Biochemist: The target is a bacterial DUF5678 domain-containing protein, possibly just one domain of it, and the design is a 93-residue minibinder.

Target: MQTMSMSSDFDLTAFAEKAERIYAERYKADFEKLYHGKIVAIEPESGECFLGDSKMAAAISAKKRFPGGVFHFIRVGHQAMYKRR

Starting binder: DKEKREKLKKTARRILDIFKRLEKEPPPDEKDLEELISLLRESFREHDTKQAKHMFKNLFRLAEKIKKNKSKDGVEEAIEDIKIFRFLLFPDD

Predicted complex (target, then binder):
Amino acid sequence: MQTMSMSSDFDLTAFAEKAERIYAERYKADFEKLYHGKIVAIEPESGECFLGDSKMAAAISAKKRFPGGVFHFIRVGHQAMYKRR
Amino acid sequence: DKEKREKLKKTARRILDIFKRLEKEPPPDEKDLEELISLLRESFREHDTKQAKHMFKNLFRLAEKIKKNKSKDGVEEAIEDIKIFRFLLFPDD
Repeated sequence: MQTMSMSSDFDLTAFAEKAERIYAERYKADFEKLYHGKIVAIEPESGECFLGDSKMAAAISAKKRFPGGVFHFIRVGHQAMYKRR
Repeated sequence: DKEKREKLKKTARRILDIFKRLEKEPPPDEKDLEELISLLRESFREHDTKQAKHMFKNLFRLAEKIKKNKSKDGVEEAIEDIKIFRFLLFPDD
């Protein structure tokens, strides 16, 4: 019964929580004032972020800096107004 | 490894095609969802790339939610995320 072993050495929950913490601590206050509705790609190991008008735009910028990176995406402001996720 | 890379590329396309079918169906087809969940589970075990593991796990959680809730919530976002994944790993070759 190991059909649900989708956990891996890479912990998605810890990854997302770290990225969300970095965003909240470092970027959220300023970005909500300046960049409402933009997409932010967070690279959690470095703490760097990349803004774009879409997930793809943010991903393009992030890939230039971190070609092999894994990123967490956040929408500035009203994330999931009526959808929560 | 070229063989693993090509296999991953094919797998990402299959997953994308299934999500596109789900998007077009009024209620999500249970057979498509079962195919998707099985493919995601196999793909997660088979591929070791961080980006692949990240994508497959997120899509697996979504597919289970769609099946449980019988809703298409998140399907459009999943299609976008798979396209981003393909861009990040297989840029225009």

Where do they meet?

Structural biologist: The binder's helices lie against the target's N-terminal stretch, its helix from Lys55 to Lys63, and its loop around Val70. All structures and effects on binding here are computed predictions, not measurements. Each step edits the parent sequence, the best design so far.

Biochemist: How does the binder fare with arginine in place of Lys57, which rests against target Met6 and Leu12?

Structural biologist: That is predicted to be harmless. Arginine keeps Leu12, though not Met6, and one long, positive side chain probably stands in for another. The parent stays.

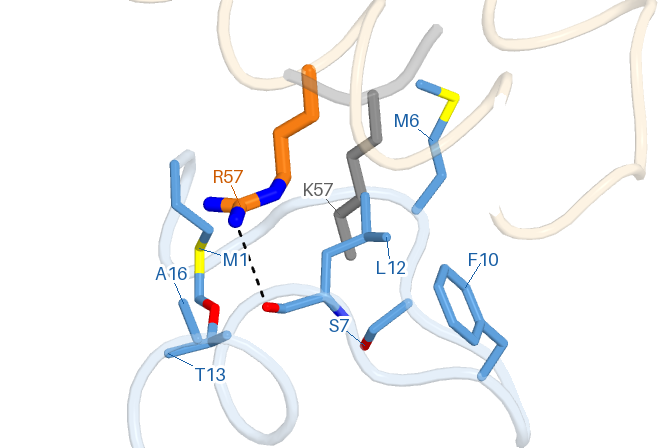
Arginine in place of Lys57 near target Met6 and Leu12, with the old side chain gray, the new one orange and target residues blue. Only one of the repeated predictions is pictured each time, with dashes for its possible hydrogen bonds; the text counts only contacts that most of the models share.

Biochemist: Next come glutamate in place of Ile84 and leucine in place of Phe87. Ile84 touches target Lys55 and Met56, while Phe87 touches Met56, Ile60 and Lys63.

Structural biologist: The pair is predicted to be harmful and is dropped. No reliable binding arrangement emerges. Burying a charge or shrinking a hydrophobic contact could each be responsible.

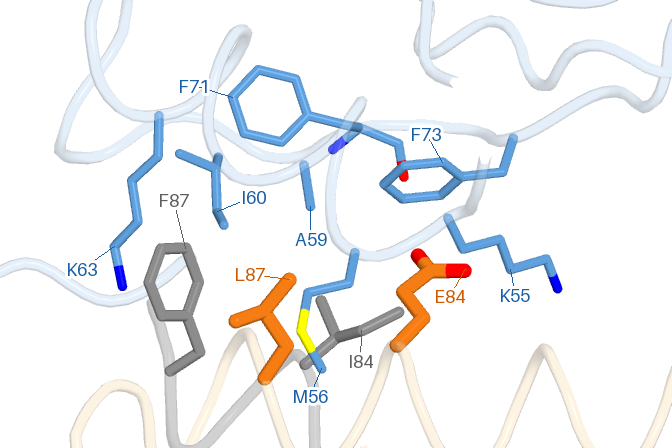
Glutamate in place of Ile84 and leucine in place of Phe87, near target Lys55, Met56 and Ile60.

Biochemist: What about tryptophan in place of Glu64, which has no stable target contact, plus tyrosine in place of Asp81, which forms a salt bridge with target Lys55?

Structural biologist: Together they are predicted to be harmful, so neither stays. The binder's placement becomes uncertain. Losing the salt bridge is a plausible cause, but so is the bulky tryptophan.

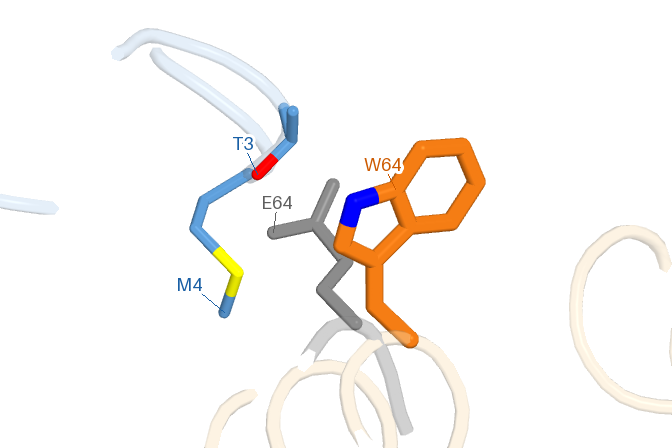
Tryptophan in place of Glu64, near target Thr3 and Met4.

Biochemist: Binder Glu77 also makes a salt bridge with target Lys55. And with lysine in place of Glu77?

Structural biologist: The reversal is predicted to be harmful and is discarded. Again the binder finds no dependable position, probably because attraction to Lys55 becomes repulsion.

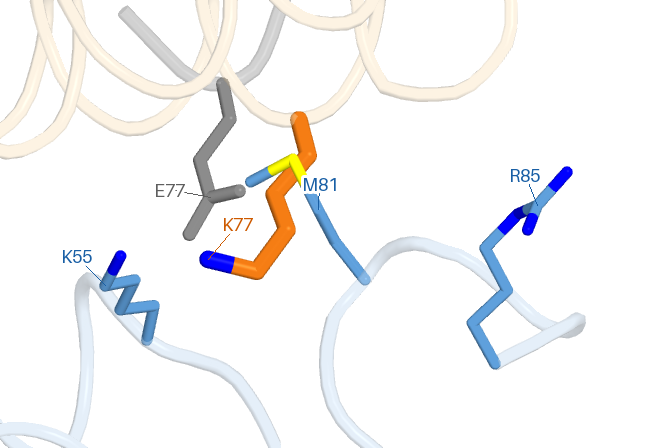
Lysine in place of Glu77, near target Lys55.

Biochemist: Suppose we put histidine in place of Lys57, the neighbor of target Met6 and Leu12.

Structural biologist: It is predicted to be harmless, leaving the parent unchanged. Histidine retains only Leu12. Since it is mostly uncharged, positive charge seems dispensable here.

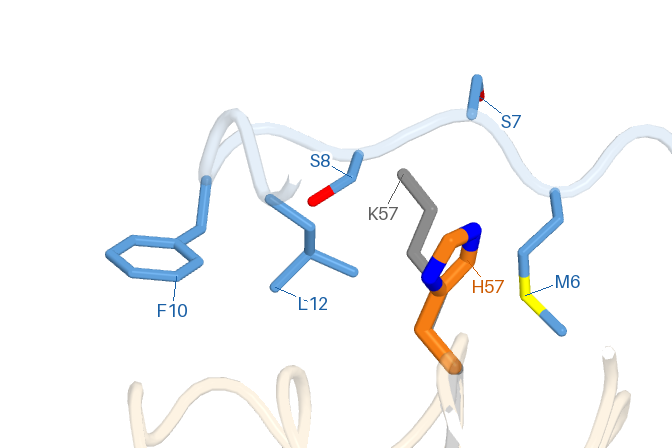
Histidine in place of Lys57, near target Met6 and Leu12.

Biochemist: Binder His54 sits against target Phe10, Leu12 and Val70. What does valine in place of His54 do?

Structural biologist: This edit is predicted to be helpful and enters the parent sequence. Valine contacts target Leu12 and Phe15, and binder Phe44 gains target Met4 and Leu12. A compact, nonpolar side chain likely suits this oily patch better than a polar ring.

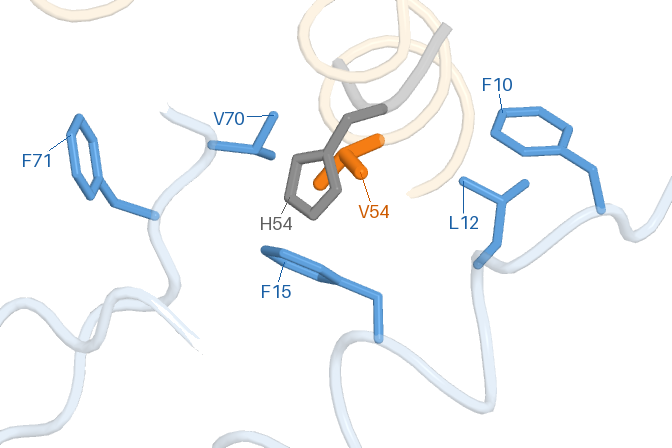
Valine in place of His54, near target Phe10, Leu12, Phe15 and Val70.

Biochemist: Now take lysine in place of Arg41, which grazes target Met4, and leucine in place of Lys50, which touches target Phe10 and Val70.

Structural biologist: The combination is predicted to be harmless, but isn't kept. Lys41 makes no lasting contact, and Leu50 meets target Phe15 and Val70. Leucine may just replace the packing supplied by lysine's carbon chain, or the edits may offset each other.

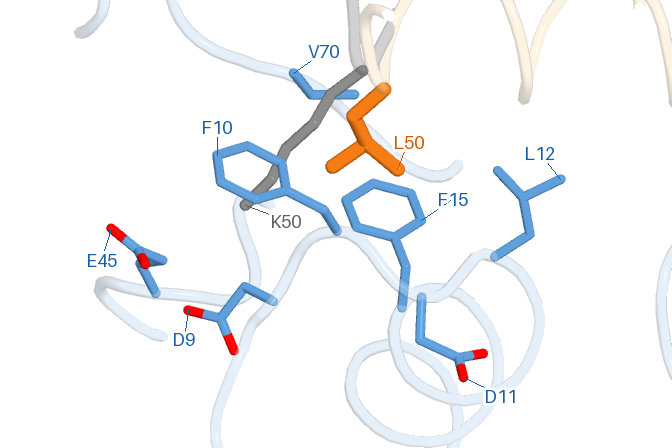
Leucine in place of Lys50, near target Phe10, Phe15 and Val70.

Biochemist: Binder Lys53 only brushes target Ser8 and Leu12. How about asparagine in place of Lys53?

Structural biologist: That step is predicted to be harmful, so lysine remains. Asparagine has no consistent target contact, and binder Phe44 loses target Met4 and Leu12. The longer side chain may help hold that flexible-looking stretch in place.

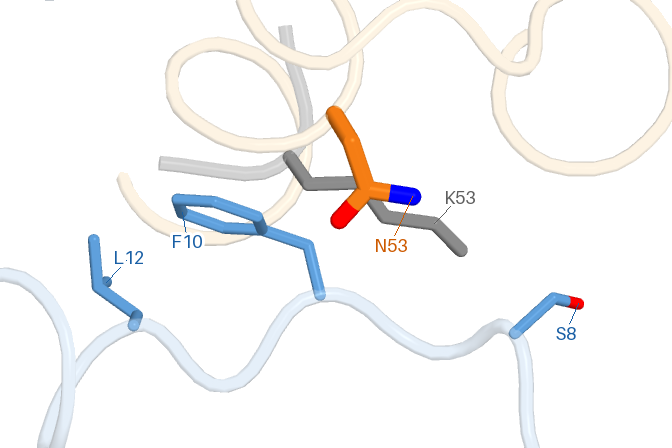
Asparagine in place of Lys53, near target Ser8, Phe10 and Leu12.

Biochemist: Consider leucine in place of Lys50 with valine in place of Ile84. The old residues touch target Phe10 and Val70, and target Lys55 and Met56, respectively.

Structural biologist: These are predicted to be helpful together, and both carry forward. Leu50 meets target Phe15 and Val70, while Val84 keeps its neighbors and adds target Phe73. Binder Glu80 gains a hydrogen bond to target Lys55's backbone and binder Phe87 reaches target Ala59, although binder Gln51 loses its bond to target Gly69. The smaller valine may let the helix settle closer, but neither edit appears alone, so neither can claim the credit.

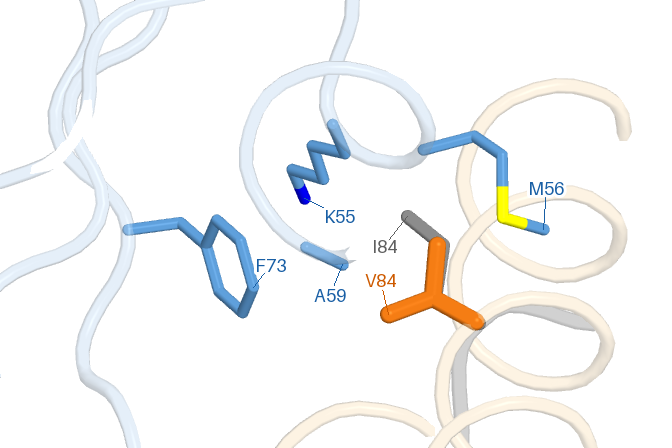
Valine in place of Ile84, near target Lys55, Met56 and Phe73.

Biochemist: What follows from leucine in place of Phe44, which lies against target Met4 and Leu12?

Structural biologist: Leucine is predicted to be harmful and is left out. It holds no target contact, the binder shifts, and binder Val54 loses target Phe15. The aromatic ring probably provides reach that leucine lacks.

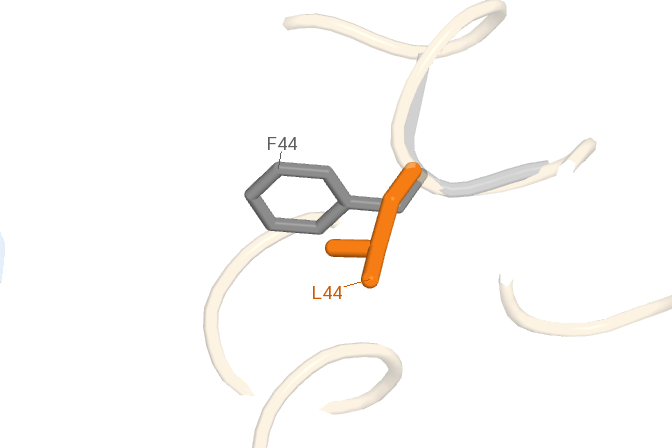
Leucine in place of Phe44, with the old binder overlaid on the new arrangement.

Biochemist: Then there is asparagine in place of Phe60, with histidine in place of Glu80. Phe60 touches target Met4, and Glu80 leans on target Lys55 and hydrogen-bonds to its backbone.

Structural biologist: This pair is predicted to be very harmful and goes no further. Asn60 loses Met4, and His80 touches Lys55 without the hydrogen bond. Despite some new contacts elsewhere, binder Val84 loses target Phe73 and binder Leu88 lets go of target Lys63. Weakening separate parts of the interface together may explain the size of the drop.

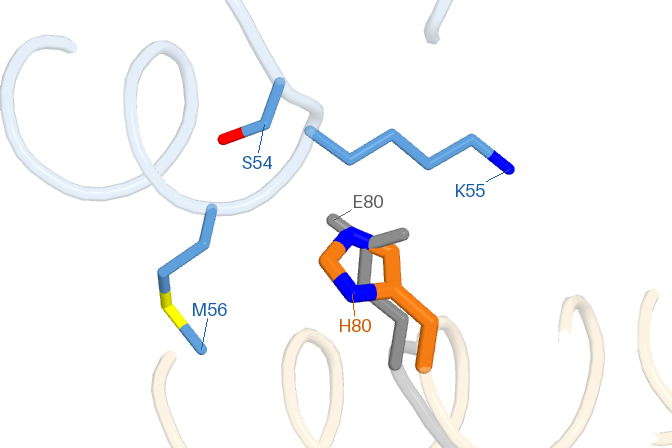
Histidine in place of Glu80, near target Ser54, Lys55 and Met56.

Biochemist: And glutamine in place of Phe60, target Met4's partner, on its own?

Structural biologist: It is predicted to be harmful, so phenylalanine stays. Glutamine makes no stable contact. Both amides tried here lose Met4, suggesting a preference for a hydrophobic side chain.

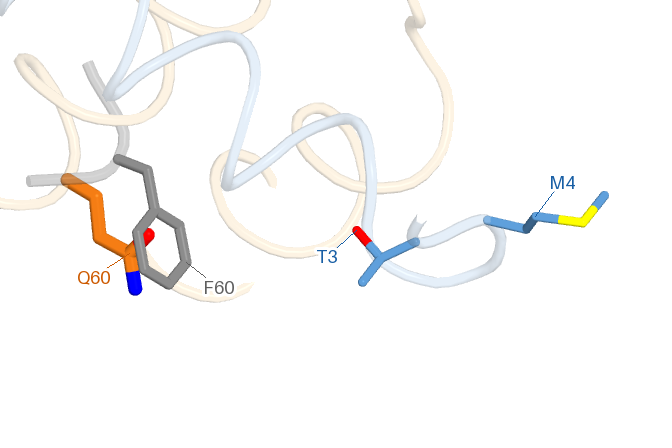
Glutamine in place of Phe60, near target Thr3 and Met4.

Biochemist: In the current parent, Lys57 touches just target Leu12. What does arginine in place of Lys57 do here?

Structural biologist: Once more it is predicted to be harmless, and isn't adopted. Arginine keeps Leu12, which is apparently all this position needs to do.

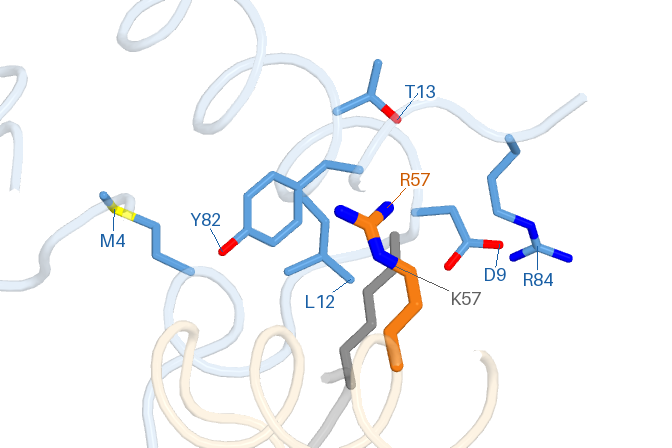
Arginine in place of Lys57, near target Leu12 and Thr13.

Biochemist: Binder Pro91, in the C-terminal loop, rests on target Lys63. What about glycine in place of Pro91?

Structural biologist: Glycine is predicted to be helpful and joins the parent. It has no lasting target contact, and the binder repositions. The contacts don't explain the gain, though a more flexible tail might ease the fit.

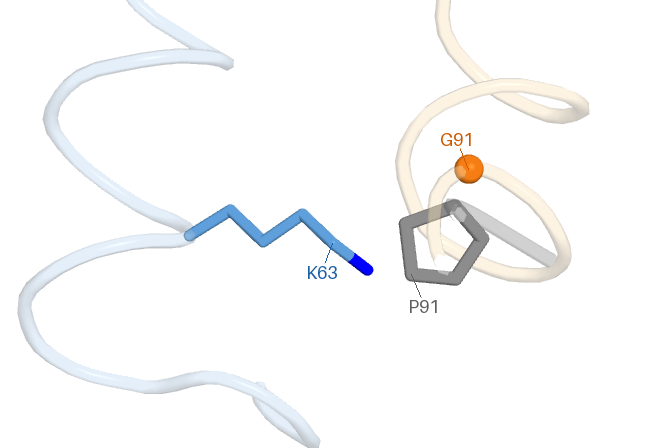
Glycine in place of Pro91, near target Lys63.

Biochemist: Binder Gly74, in the fourth helix, has no stable target contact. How does leucine in place of Gly74 fare?

Structural biologist: The edit is predicted to be helpful and is retained. Leucine makes no stable contact either, but the binder shifts: its Val54 gains target Val70, its Asp81 nestles against target Lys55, and its Leu88 reaches target Phe73. Leucine favors helices more than glycine does, so it may steady this one.

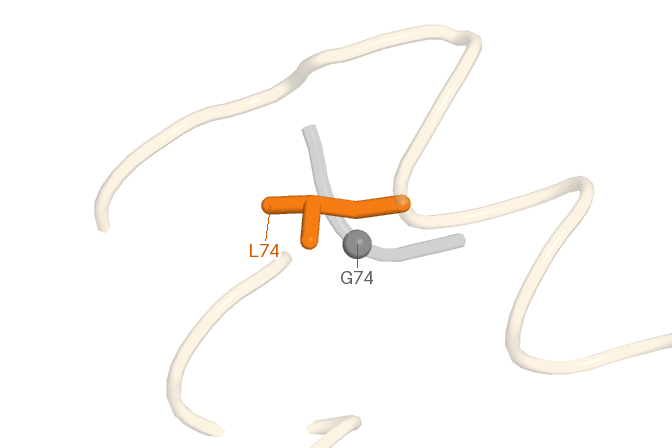
Leucine in place of Gly74, with no target residue close enough to show.

Biochemist: In this parent, Gln51 touches target Val70 and hydrogen-bonds to target Gly69's backbone. What happens with leucine in place of Gln51?

Structural biologist: That is predicted to be harmless, and the parent stands. Leucine keeps Val70 without the hydrogen bond, and binder Leu88 gains packing against target Lys63. The bond seems expendable, or is compensated.

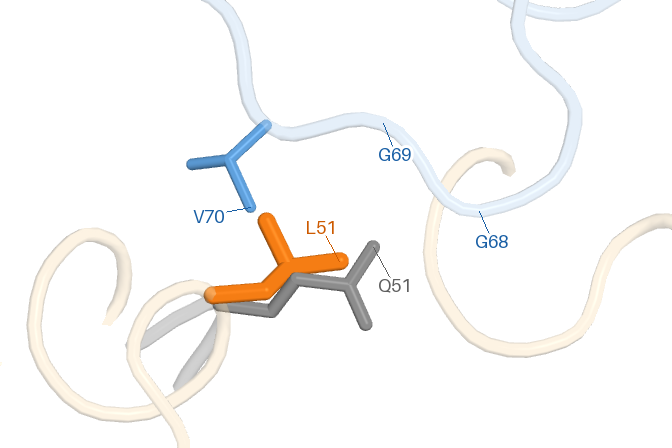
Leucine in place of Gln51, near target Gly69 and Val70.

Biochemist: And tyrosine in place of Phe85, which has no consistent target contact?

Structural biologist: Tyrosine is predicted to be harmless and isn't taken up. It also stays off the target, so its hydroxyl presumably adds little.

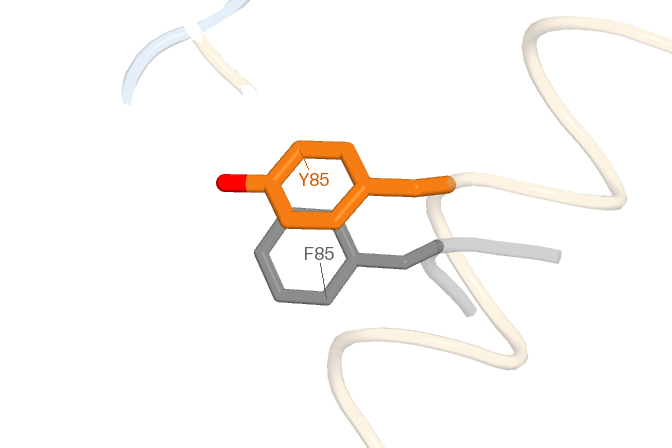
Tyrosine in place of Phe85, with no target residue close enough to show.

Biochemist: Which design comes out best?

Structural biologist: The one carrying Leu50, Val54, Leu74, Val84 and Gly91. It is predicted to be far better than the start, with a confidently modelled interface.

Final binder: DKEKREKLKKTARRILDIFKRLEKEPPPDEKDLEELISLLRESFREHDTLQAKVMFKNLFRLAEKIKKNKSKDLVEEAIEDIKVFRFLLFGDD

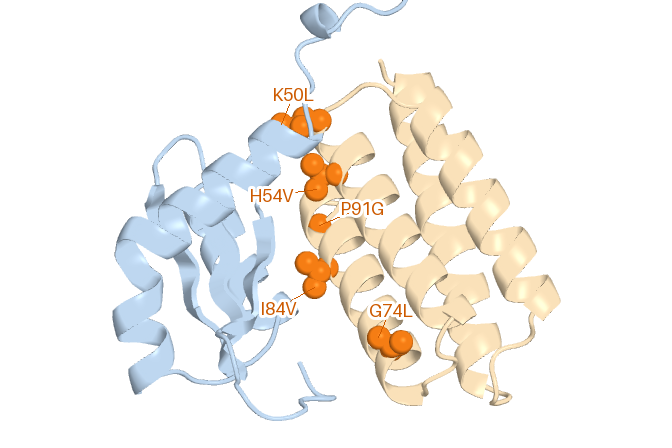
The final complex, with the target pale blue, the binder pale orange and side chains that differ from the start as orange spheres.

Biochemist: So what does this target want from a binder?

Structural biologist: The predictions favor nonpolar side chains on two patches. Binder Phe44, Leu50 and Val54 cover target Phe10, Leu12, Phe15 and Val70, with a large ring preferred at 44 and a compact side chain at 54. Binder Val84, Phe87 and Leu88 cover target Met56, Ala59, Ile60, Phe71 and Phe73. Beside that patch, target Lys55 is best met by acids, here binder Glu77, Glu80 and Asp81, though only Glu77 is changed alone.

On the binder, they also favor the long lysine at 53, helix-forming leucine at 74, glycine at 91, and phenylalanine at 60, although that ring has no firm target contact in the final model. Positions 51, 57 and 85 tolerate the replacements tried. They disfavor a positive charge at 77, a smaller side chain at 44 or 53, polar amides at 60 and, less certainly, an acid at 84.